Fitting a nanobody to the glycine-rich loop of an acylphosphatase

A glycine-rich loop gives a binder little to grip. Much of its surface is backbone, whose amides and carbonyls need well-aimed partners to make up for the water they lose. This site, on an acylphosphatase from Bacillota, set such a loop among charged arginines and aromatic rings, posing polar and greasy problems side by side.

The target: MNFFKKFQTKYPKNPISATTEPLPIGDEVRMHYRFTGLVQGVGFRVEMWRRAMNMKLTGWVKNNFDGSVDAELQGPRQRIEKLIQQMHEIPRIHIETMDCQEIPLQEESEFELLNY

The starting nanobody, a VHH of 122 residues: QVQLQESGGGLVQAGGSLRLSCAASGTISRINRSGWYRQAPGKERELVASIASDGSTIYADSVKGRFTISRDNAKNTVYLQMNSLKPEDTAVYYCAVADRPGGDDDDYYDYWGQGTQVTVSS

Predicted complex (target, then binder):
């Protein structure tokens, strides 16, 4: 079965599996994402916040008035990739496009759920 | 078991006004947040206005001063008064209602209407 080929057409290359493994440890990165699609009013921010807390990631997530969602996620790259994979699996949420960019690290201790 | 009935859409000339209504029927014990969203062809569904249970409101910058959200809790009905309409306001308008208890954010609506078309001609 070529599970990774299916995800490579929609997600960052080489997504990770974390079924039985402890949370990955590694150098921290910070990523900025912009999501479009059916992403507002469907629980996107709460679902990302919950996963970021469980994976000990920091950053924030915010709705934009143009209907898109911006987020910044900081922590080990493999954890960020796992969170993003899980977000695509939520049936009520429909991500149509996802732009991402690596950005400089910031000193912070929380993942914040921001309002508009 | 909640159904939303939207009404008040239609064709109007620029500068005109429309009032949208969204009546919630069925068993609904509390409304935490209600809102209006809109989607124009080729664009994302975007917030127009929302109103929380305490009466506080959020408006998109593009509609501030022209649109007013309100609600009648006794009738479980949400309104959107749209004044000074522009062709850019042309879209399908959707009503949304969250009936979960307090503590939930405004990122999740339990019920969505089918939408009503608003067309503003120049």
């Amino acid at each position: 079965m070529n599970f990774f080929k299916k995800f490579q057409t929609k997600y960052p290359k080489n997504p990770i599996s974390a079924t039985t493994e402890p949370l990955p440890i590694g150098d921290e990165v910070r990523m900025h994402y912009r999501f479009t699609g059916l992403v507002q009013g469907v629980g996107f921010r709460v679902e990302m916040w919950r996963r970021a807390m469980n994976m000990k990631l920091t950053g924030w997530v915010k709705n934009n008035f143009d209907g898109s969602v911006d987020a910044e996620l900081q922590g080990p790259r493999q954890r960020i990739e796992k969170l993003i994979q899980q977000m695509h699996e939520i049936p009520r949420i429909h991500i149509e496009t996802m732009d991402c960019q690596e950005i400089p690290l910031q000193e912070e201790s929380e993942f914040e759920l921001l309002n508009y | 078991q909640v159904q939303l009935q939207e009404s008040g859409g239609g064709l109007v000339q620029a500068g005109g006004s429309l009032r949208l209504s969204c009546a919630a029927s069925g068993t609904i014990s509390r409304i935490n947040r209600s809102g209006w969203y809109r989607q124009a062809p080729g664009k994302e569904r975007e917030l127009v206005a929302s109103i929380a249970s305490d009466g506080s409101t959020i408006y998109a910058d593009s509609v501030k001063g022209r649109f007013t959200i309100s609600r009648d809790n006794a009738k479980n009905t949400v309104y959107l008064q749209m004044n000074s309409l522009k062709p850019e306001d042309t879209a399908v308008y959707y009503c949304a209602v969250a009936d979960r208890p307090g503590g939930d954010d405004d990122d999740y609506y339990d019920y969505w209407g089918q939408g009503t078309q608003v067309t503003v001609s120049s």

Numbering runs sequentially along each chain and follows no antibody scheme. Nothing was measured: all structures and outcomes here were computed.

In the starting model, the binder's CDR3 lay along target Gly41 to Arg45, its CDR2 met target Phe65, and its framework reached target Thr36, Gly67 and Tyr116. In each round, a script made a pair of mutations in the incumbent, the best binder so far.

Round 1. Judged against the incumbent, S56Q with I58V conferred greatly diminished predicted binding. Both sat in CDR2, where Ser56 had no lasting contact and Ile58 rested on target Phe65. Valine is a carbon shorter and may have reached the ring less well, but the variant could not be placed reliably, so neither mutation could be singled out.

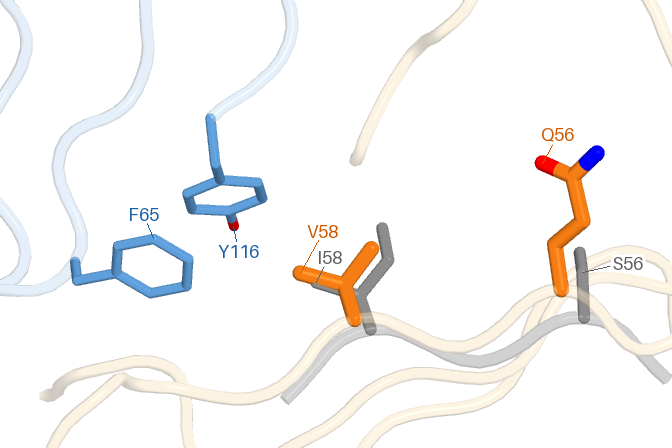
I58V and S56Q with target Phe65 and Tyr116, showing old side chains in gray, new ones in orange and target residues in blue. Each close-up shows one of several predicted models, with close polar atoms joined by dashes; the description keeps to bonds found in a majority of the models.

Round 2. Relative to the incumbent, I58A with Y108S seemed to strongly disfavor complex formation in the model. Besides binder Ile58 on target Phe65, this removed CDR3's Tyr108, which had covered target Val42, Gly43 and Arg92 and hydrogen-bonded to that arginine. No dependable pose emerged, plausibly because two small side chains left too little surface to bury.

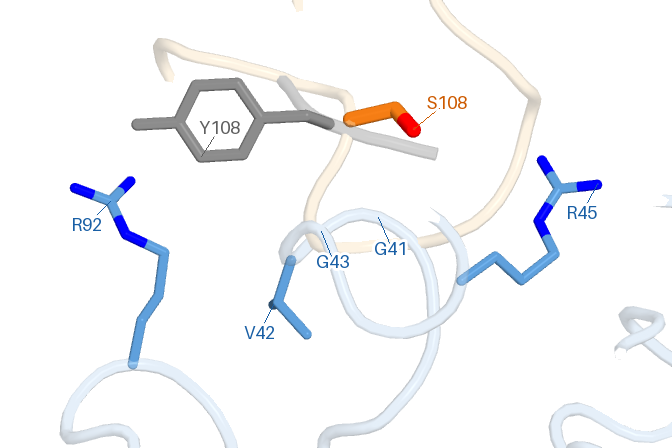
Y108S, laid onto the earlier pose, with target Gly41, Val42, Gly43, Arg45 and Arg92.

Round 3. The modelled interaction between the target and the D106L/D107Q variant suffered badly. Both CDR3 aspartates had formed salt bridges with target Arg45, and Asp107 had also hydrogen-bonded to target Asn63 and the backbone from Val42 to Arg45. An arginine beside backbone amides is a natural home for an anion. Neutral replacements probably suited it poorly, though their contacts remained unresolved.

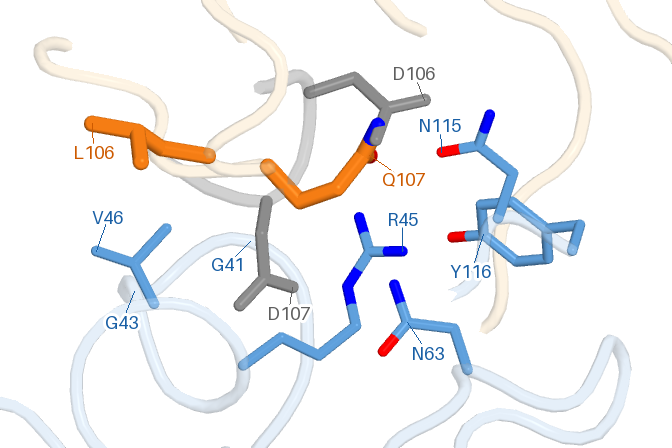
D107Q and D106L, laid onto the earlier pose, with target Gly41, Gly43, Arg45 and Asn63.

Round 4. For the I58V/Y109E variant, predicted binding deteriorated sharply. Binder Ile58 was shortened again, while CDR3's Tyr109 had lain against target Gly41 and paired with it backbone to backbone. Glutamate could in principle keep that hydrogen bond, but it offers no flat ring to cover a glycine. The model found no convincing arrangement, and the start remained the incumbent.

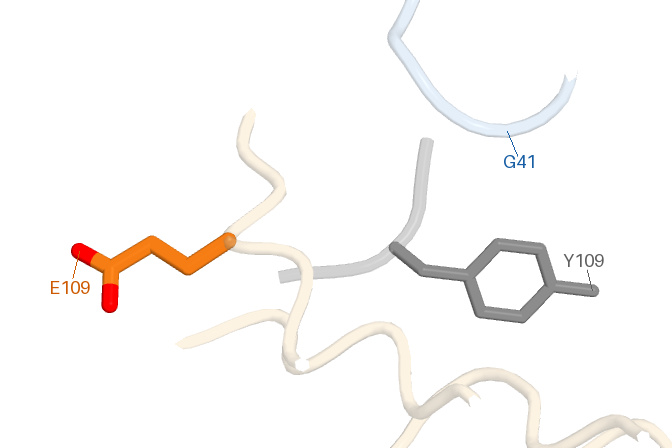
Y109E, laid onto the earlier pose, with target Gly41.

Round 5. Judged against the incumbent, S29F with N32Q conferred improved predicted binding. Neither CDR1 position held a steady contact before or after, so the contacts offer no direct explanation. Elsewhere, binder Ala60 settled on target Phe65, Ile58 now leaned on target Tyr116, and Asp107 exchanged its contacts with target Gly43 and Phe44 for ones with Gly41. Both mutations were carried forward.

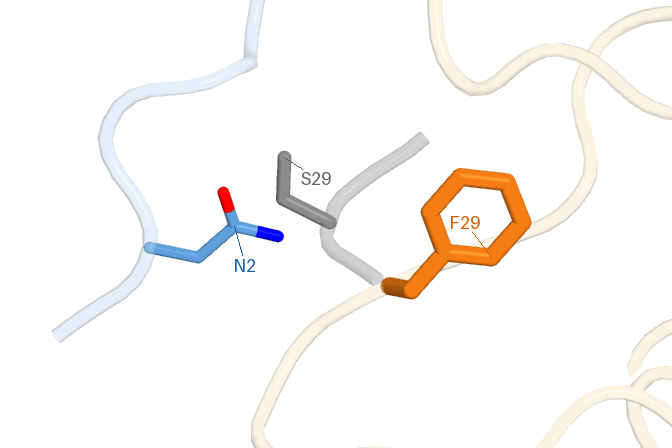
S29F with target Asn2, the old binder laid onto the new pose.

Round 6. Relative to the new incumbent, I58A with R100Q was predicted to weigh heavily against complex formation. CDR3's Arg100 had only grazed target Lys6, Thr9 and Tyr11, whereas binder Ile58 had been seated on target Tyr116. Lost hydrophobic bulk was a reasonable suspect, although without a trustworthy pose a role for the arginine could not be excluded.

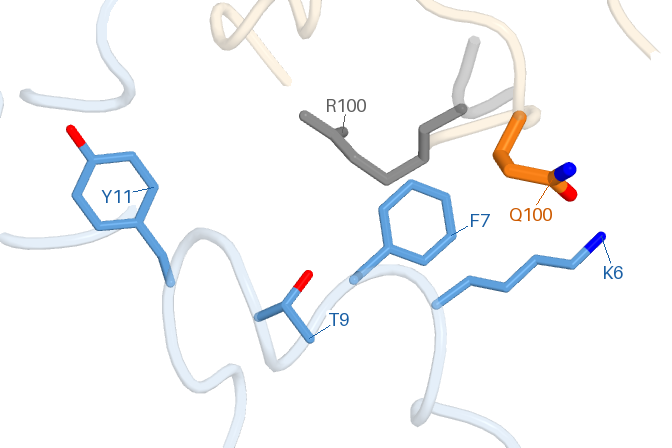
R100Q with target Lys6, Phe7, Thr9 and Tyr11.

Round 7. The computed interaction with the D99V/Y108M variant suffered severely, and its position on the target became uncertain. CDR3's Asp99 had made no regular contact, while Tyr108 had lain across target Val42, Gly43 and Arg92. Flexible methionine may have been a poor substitute for a rigid ring, or the valine may have disturbed the binder's loop.

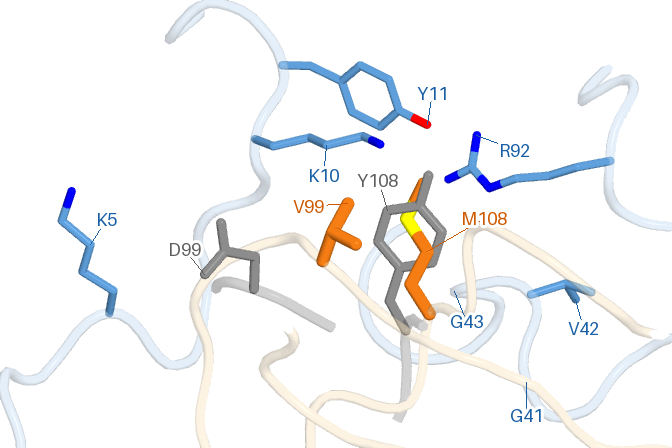
Y108M and D99V with target Tyr11, Val42, Gly43 and Arg92.

Round 8. For the P101I/D107N variant, binding was expected to deteriorate markedly. CDR3's Pro101 had merely brushed target Lys6, but Asp107 had engaged target Gly41, Val42, Arg45 and Asn63. Asparagine keeps nearly the same shape without the charge, so the absence of a settled pose was consistent with a need for the salt bridge. Losing proline's rigidity could also have contributed.

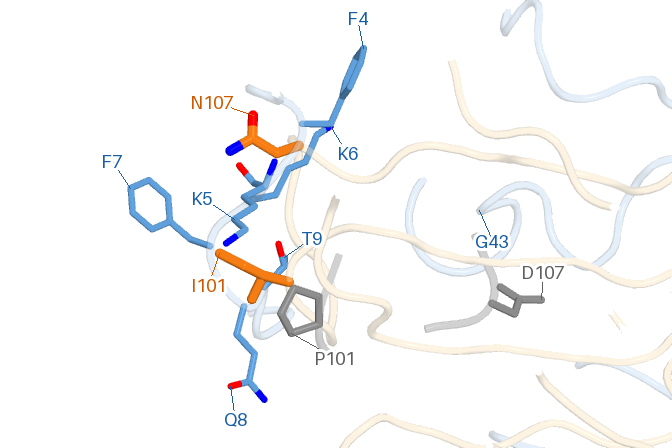
D107N and P101I, laid onto the earlier pose, with target Lys6, Phe7 and Gly43.

Round 9. Judged against the incumbent, I58M with D107Y conferred much weaker predicted binding. Methionine replaced the branched binder side chain on target Tyr116, and a bulky neutral ring replaced the carboxylate between target Arg45 and Asn63. No credible complex formed in the model. As with glutamine and asparagine, the missing charge at binder position 107 was a likely cause.

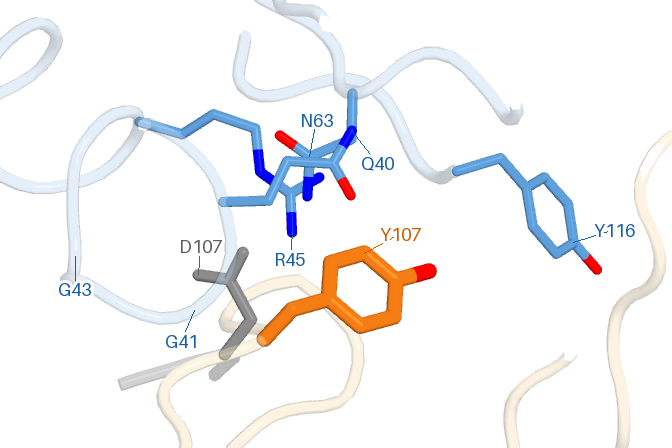
D107Y with target Gln40, Gly41, Gly43, Arg45, Asn63 and Tyr116.

Round 10. Relative to the incumbent, P101R with Y109D seemed to strongly disfavor the modelled complex. The binder adopted a different pose, in which neither new residue kept hold of the target. Binder Pro101's light touch on target Lys6 was gone, as were Tyr109's packing and backbone bond with target Gly41. An acid may again have been unable to stand in for that ring.

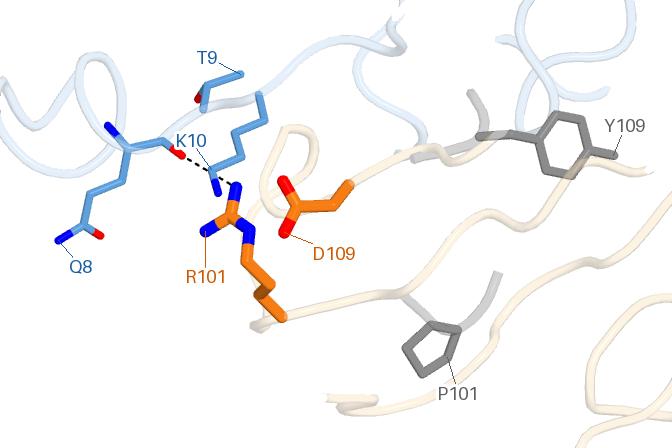
Y109D and P101R with target Gln8, Thr9 and Lys10, the old binder laid onto the new pose.

Round 11. The predicted interaction with the Y59D/P101L variant benefited. CDR2 position 59 only skimmed target Phe65, whether tyrosine or aspartate. In CDR3, however, Pro101's faint contact with target Lys6 gave way to Leu101 packing on target Phe7, a good match of aliphatic and aromatic surfaces. That may explain the gain, but the pose also shifted and neither mutation was tested alone. Both entered the incumbent.

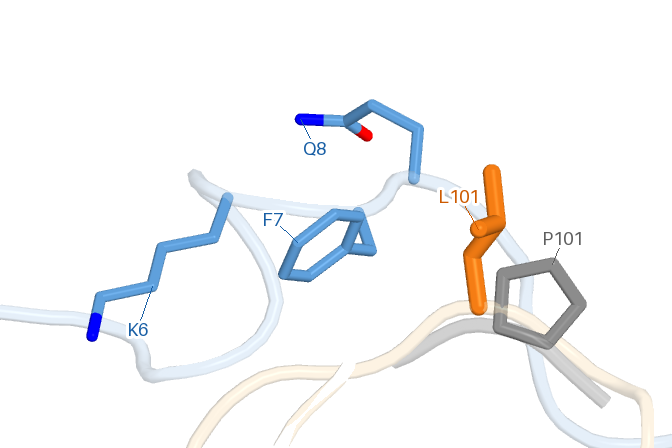
P101L with target Lys6, Phe7 and Gln8.

Round 12. For the D104H/D105L variant, computed binding deteriorated steeply. The backbones of these CDR3 aspartates had hydrogen-bonded to target Asn115 and Arg45, respectively. Leu105 kept its bond, but His104 lost contact. Binder Ile58 also left target Phe65, Tyr108 left target Tyr11, and Asp107 lost its bond to the target's Gly41 backbone, suggesting that the acidic stretch had helped position the wider interface.

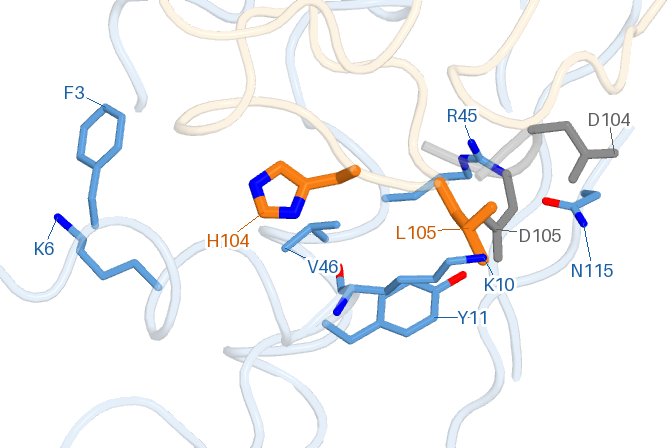
D105L and D104H with target Lys6, Tyr11, Arg45, Val46 and Asn115.

Round 13. Judged against the incumbent, G102P with Y108F conferred greatly diminished predicted binding. Binder Phe108 still covered target Val42, Gly43 and Arg92, but it lacked the hydroxyl to bond with Arg92 and no longer met target Tyr11. Pro102 lost the glycine's slight contact with target Phe7. Either the missing hydroxyl or a stiffened CDR3 could have been responsible.

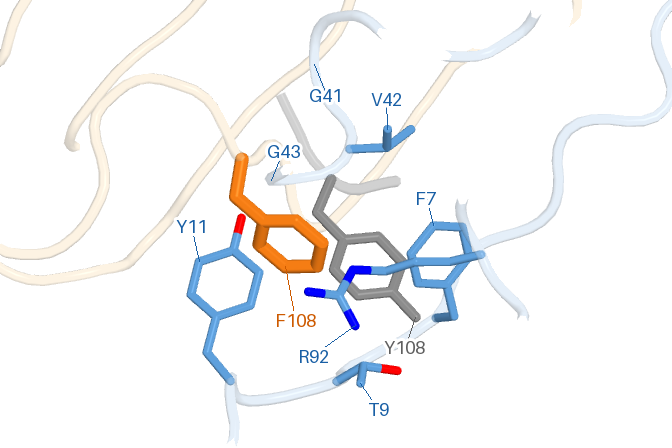
Y108F with target Phe7, Tyr11, Val42, Gly43 and Arg92.

Round 14. Relative to the incumbent, I58Q with Y108W appeared in the model to disfavor complex formation considerably. Binder Trp108 retained all the tyrosine's packing partners, yet made no hydrogen bond to target Arg92. Polar Gln58 stayed on target Tyr116 but let go of target Phe65, as did binder Asp61. Aromatic bulk at position 108 was apparently insufficient to offset these losses.

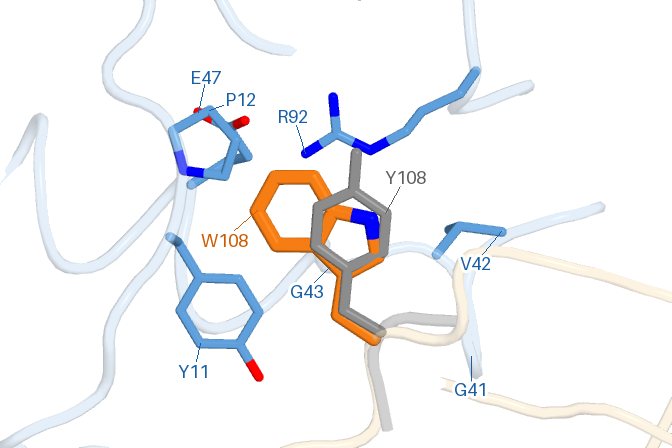
Y108W with target Tyr11, Val42, Gly43 and Arg92.

Round 15. The predicted interaction with the L101D/Y108F variant suffered heavily, leaving no well-defined pose. A carboxylate replaced the binder leucine that had rested on target Phe7, and the hydroxyl that had bonded to target Arg92 was removed again. A charge is costly to bury against a phenyl ring, so both mutations plausibly hurt.

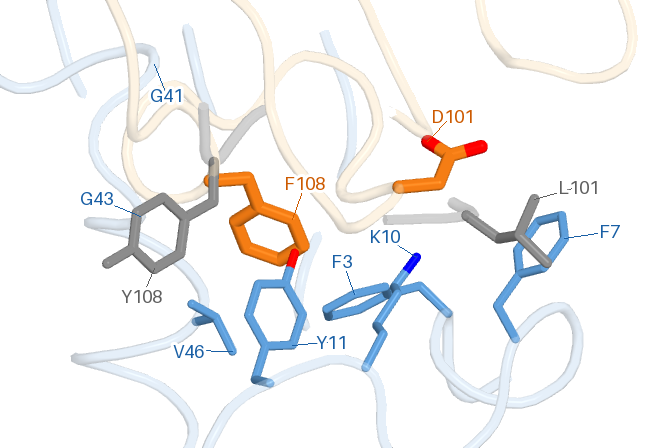
Y108F and L101D, laid onto the earlier pose, with target Phe7, Tyr11, Gly41 and Gly43.

Round 16. For the G102V/D105T variant, predicted binding deteriorated, though less drastically. Binder Val102 drifted clear of target Phe7, and Thr105 traded the backbone bond to target Arg45 for glancing contacts with target Val46 and Leu113. Binder Asp107 gained target Gly43 and Val46 but lost its hydrogen bonds to Gly41 and Asn63, while Tyr108 left target Tyr11. The branched replacements may have reshaped CDR3.

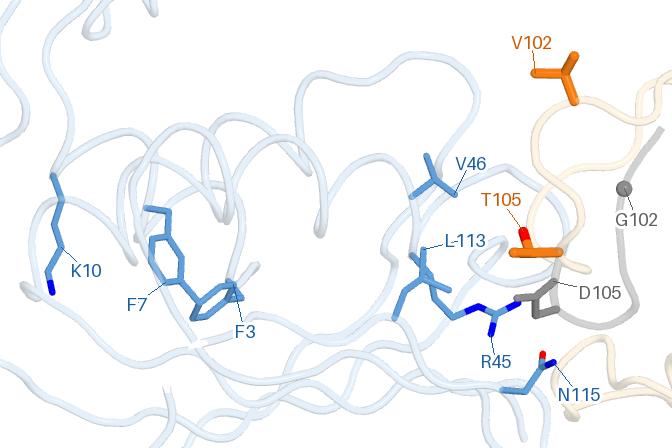
D105T and G102V with target Phe7, Arg45, Val46, Leu113 and Asn115.

The best design overall came from round 11 and carried S29F, N32Q, Y59D and P101L. It was predicted to bind far better than the start, with moderate confidence in its interface.

Its sequence: QVQLQESGGGLVQAGGSLRLSCAASGTIFRIQRSGWYRQAPGKERELVASIASDGSTIDADSVKGRFTISRDNAKNTVYLQMNSLKPEDTAVYYCAVADRLGGDDDDYYDYWGQGTQVTVSS

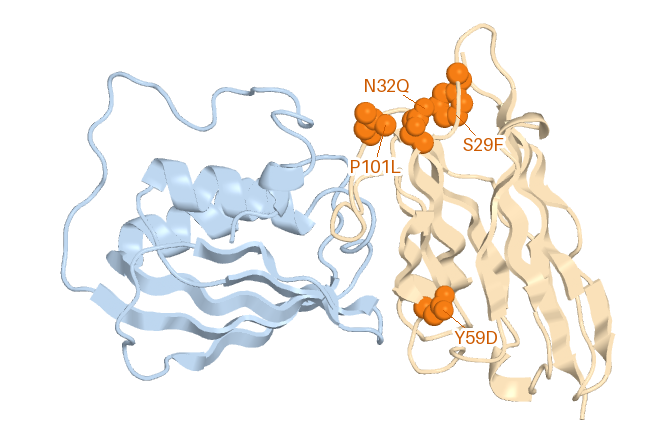
The whole final complex, with the target pale blue, the binder pale orange and side chains that differ from the start as orange spheres.

What does this target want? Because mutations came in pairs, preferences at single positions remain inferences. At the center, the predictions favored a small acid at binder position 107, meeting target Arg45, Asn63 and the Gly41 backbone. They favored tyrosine at binder 108, with its ring on target Tyr11, Val42 and Gly43 and its hydroxyl on Arg92, and another tyrosine at binder 109 over target Gly41.

Around that center, the predictions favored aliphatic side chains on the target's rings: binder Ile58 on Phe65 and Tyr116, and binder Leu101 on Phe7, although isoleucine at 101 lost ground when paired with D107N. Binder Gly102, Asp104 and Asp105 seemed worth keeping, perhaps for loop shape. The binder's framework contributed without being varied, with Glu44 on target Thr36, Gly37 and Gly67, Leu47 on Tyr116, Ala60 and Asp61 on Phe65, and Trp112 on Gly41. In the binder, the predictions argued against neutralizing Asp107, replacing Tyr108 even with another aromatic, putting an acid at 109 or a charge at 101, and shrinking or otherwise swapping Ile58.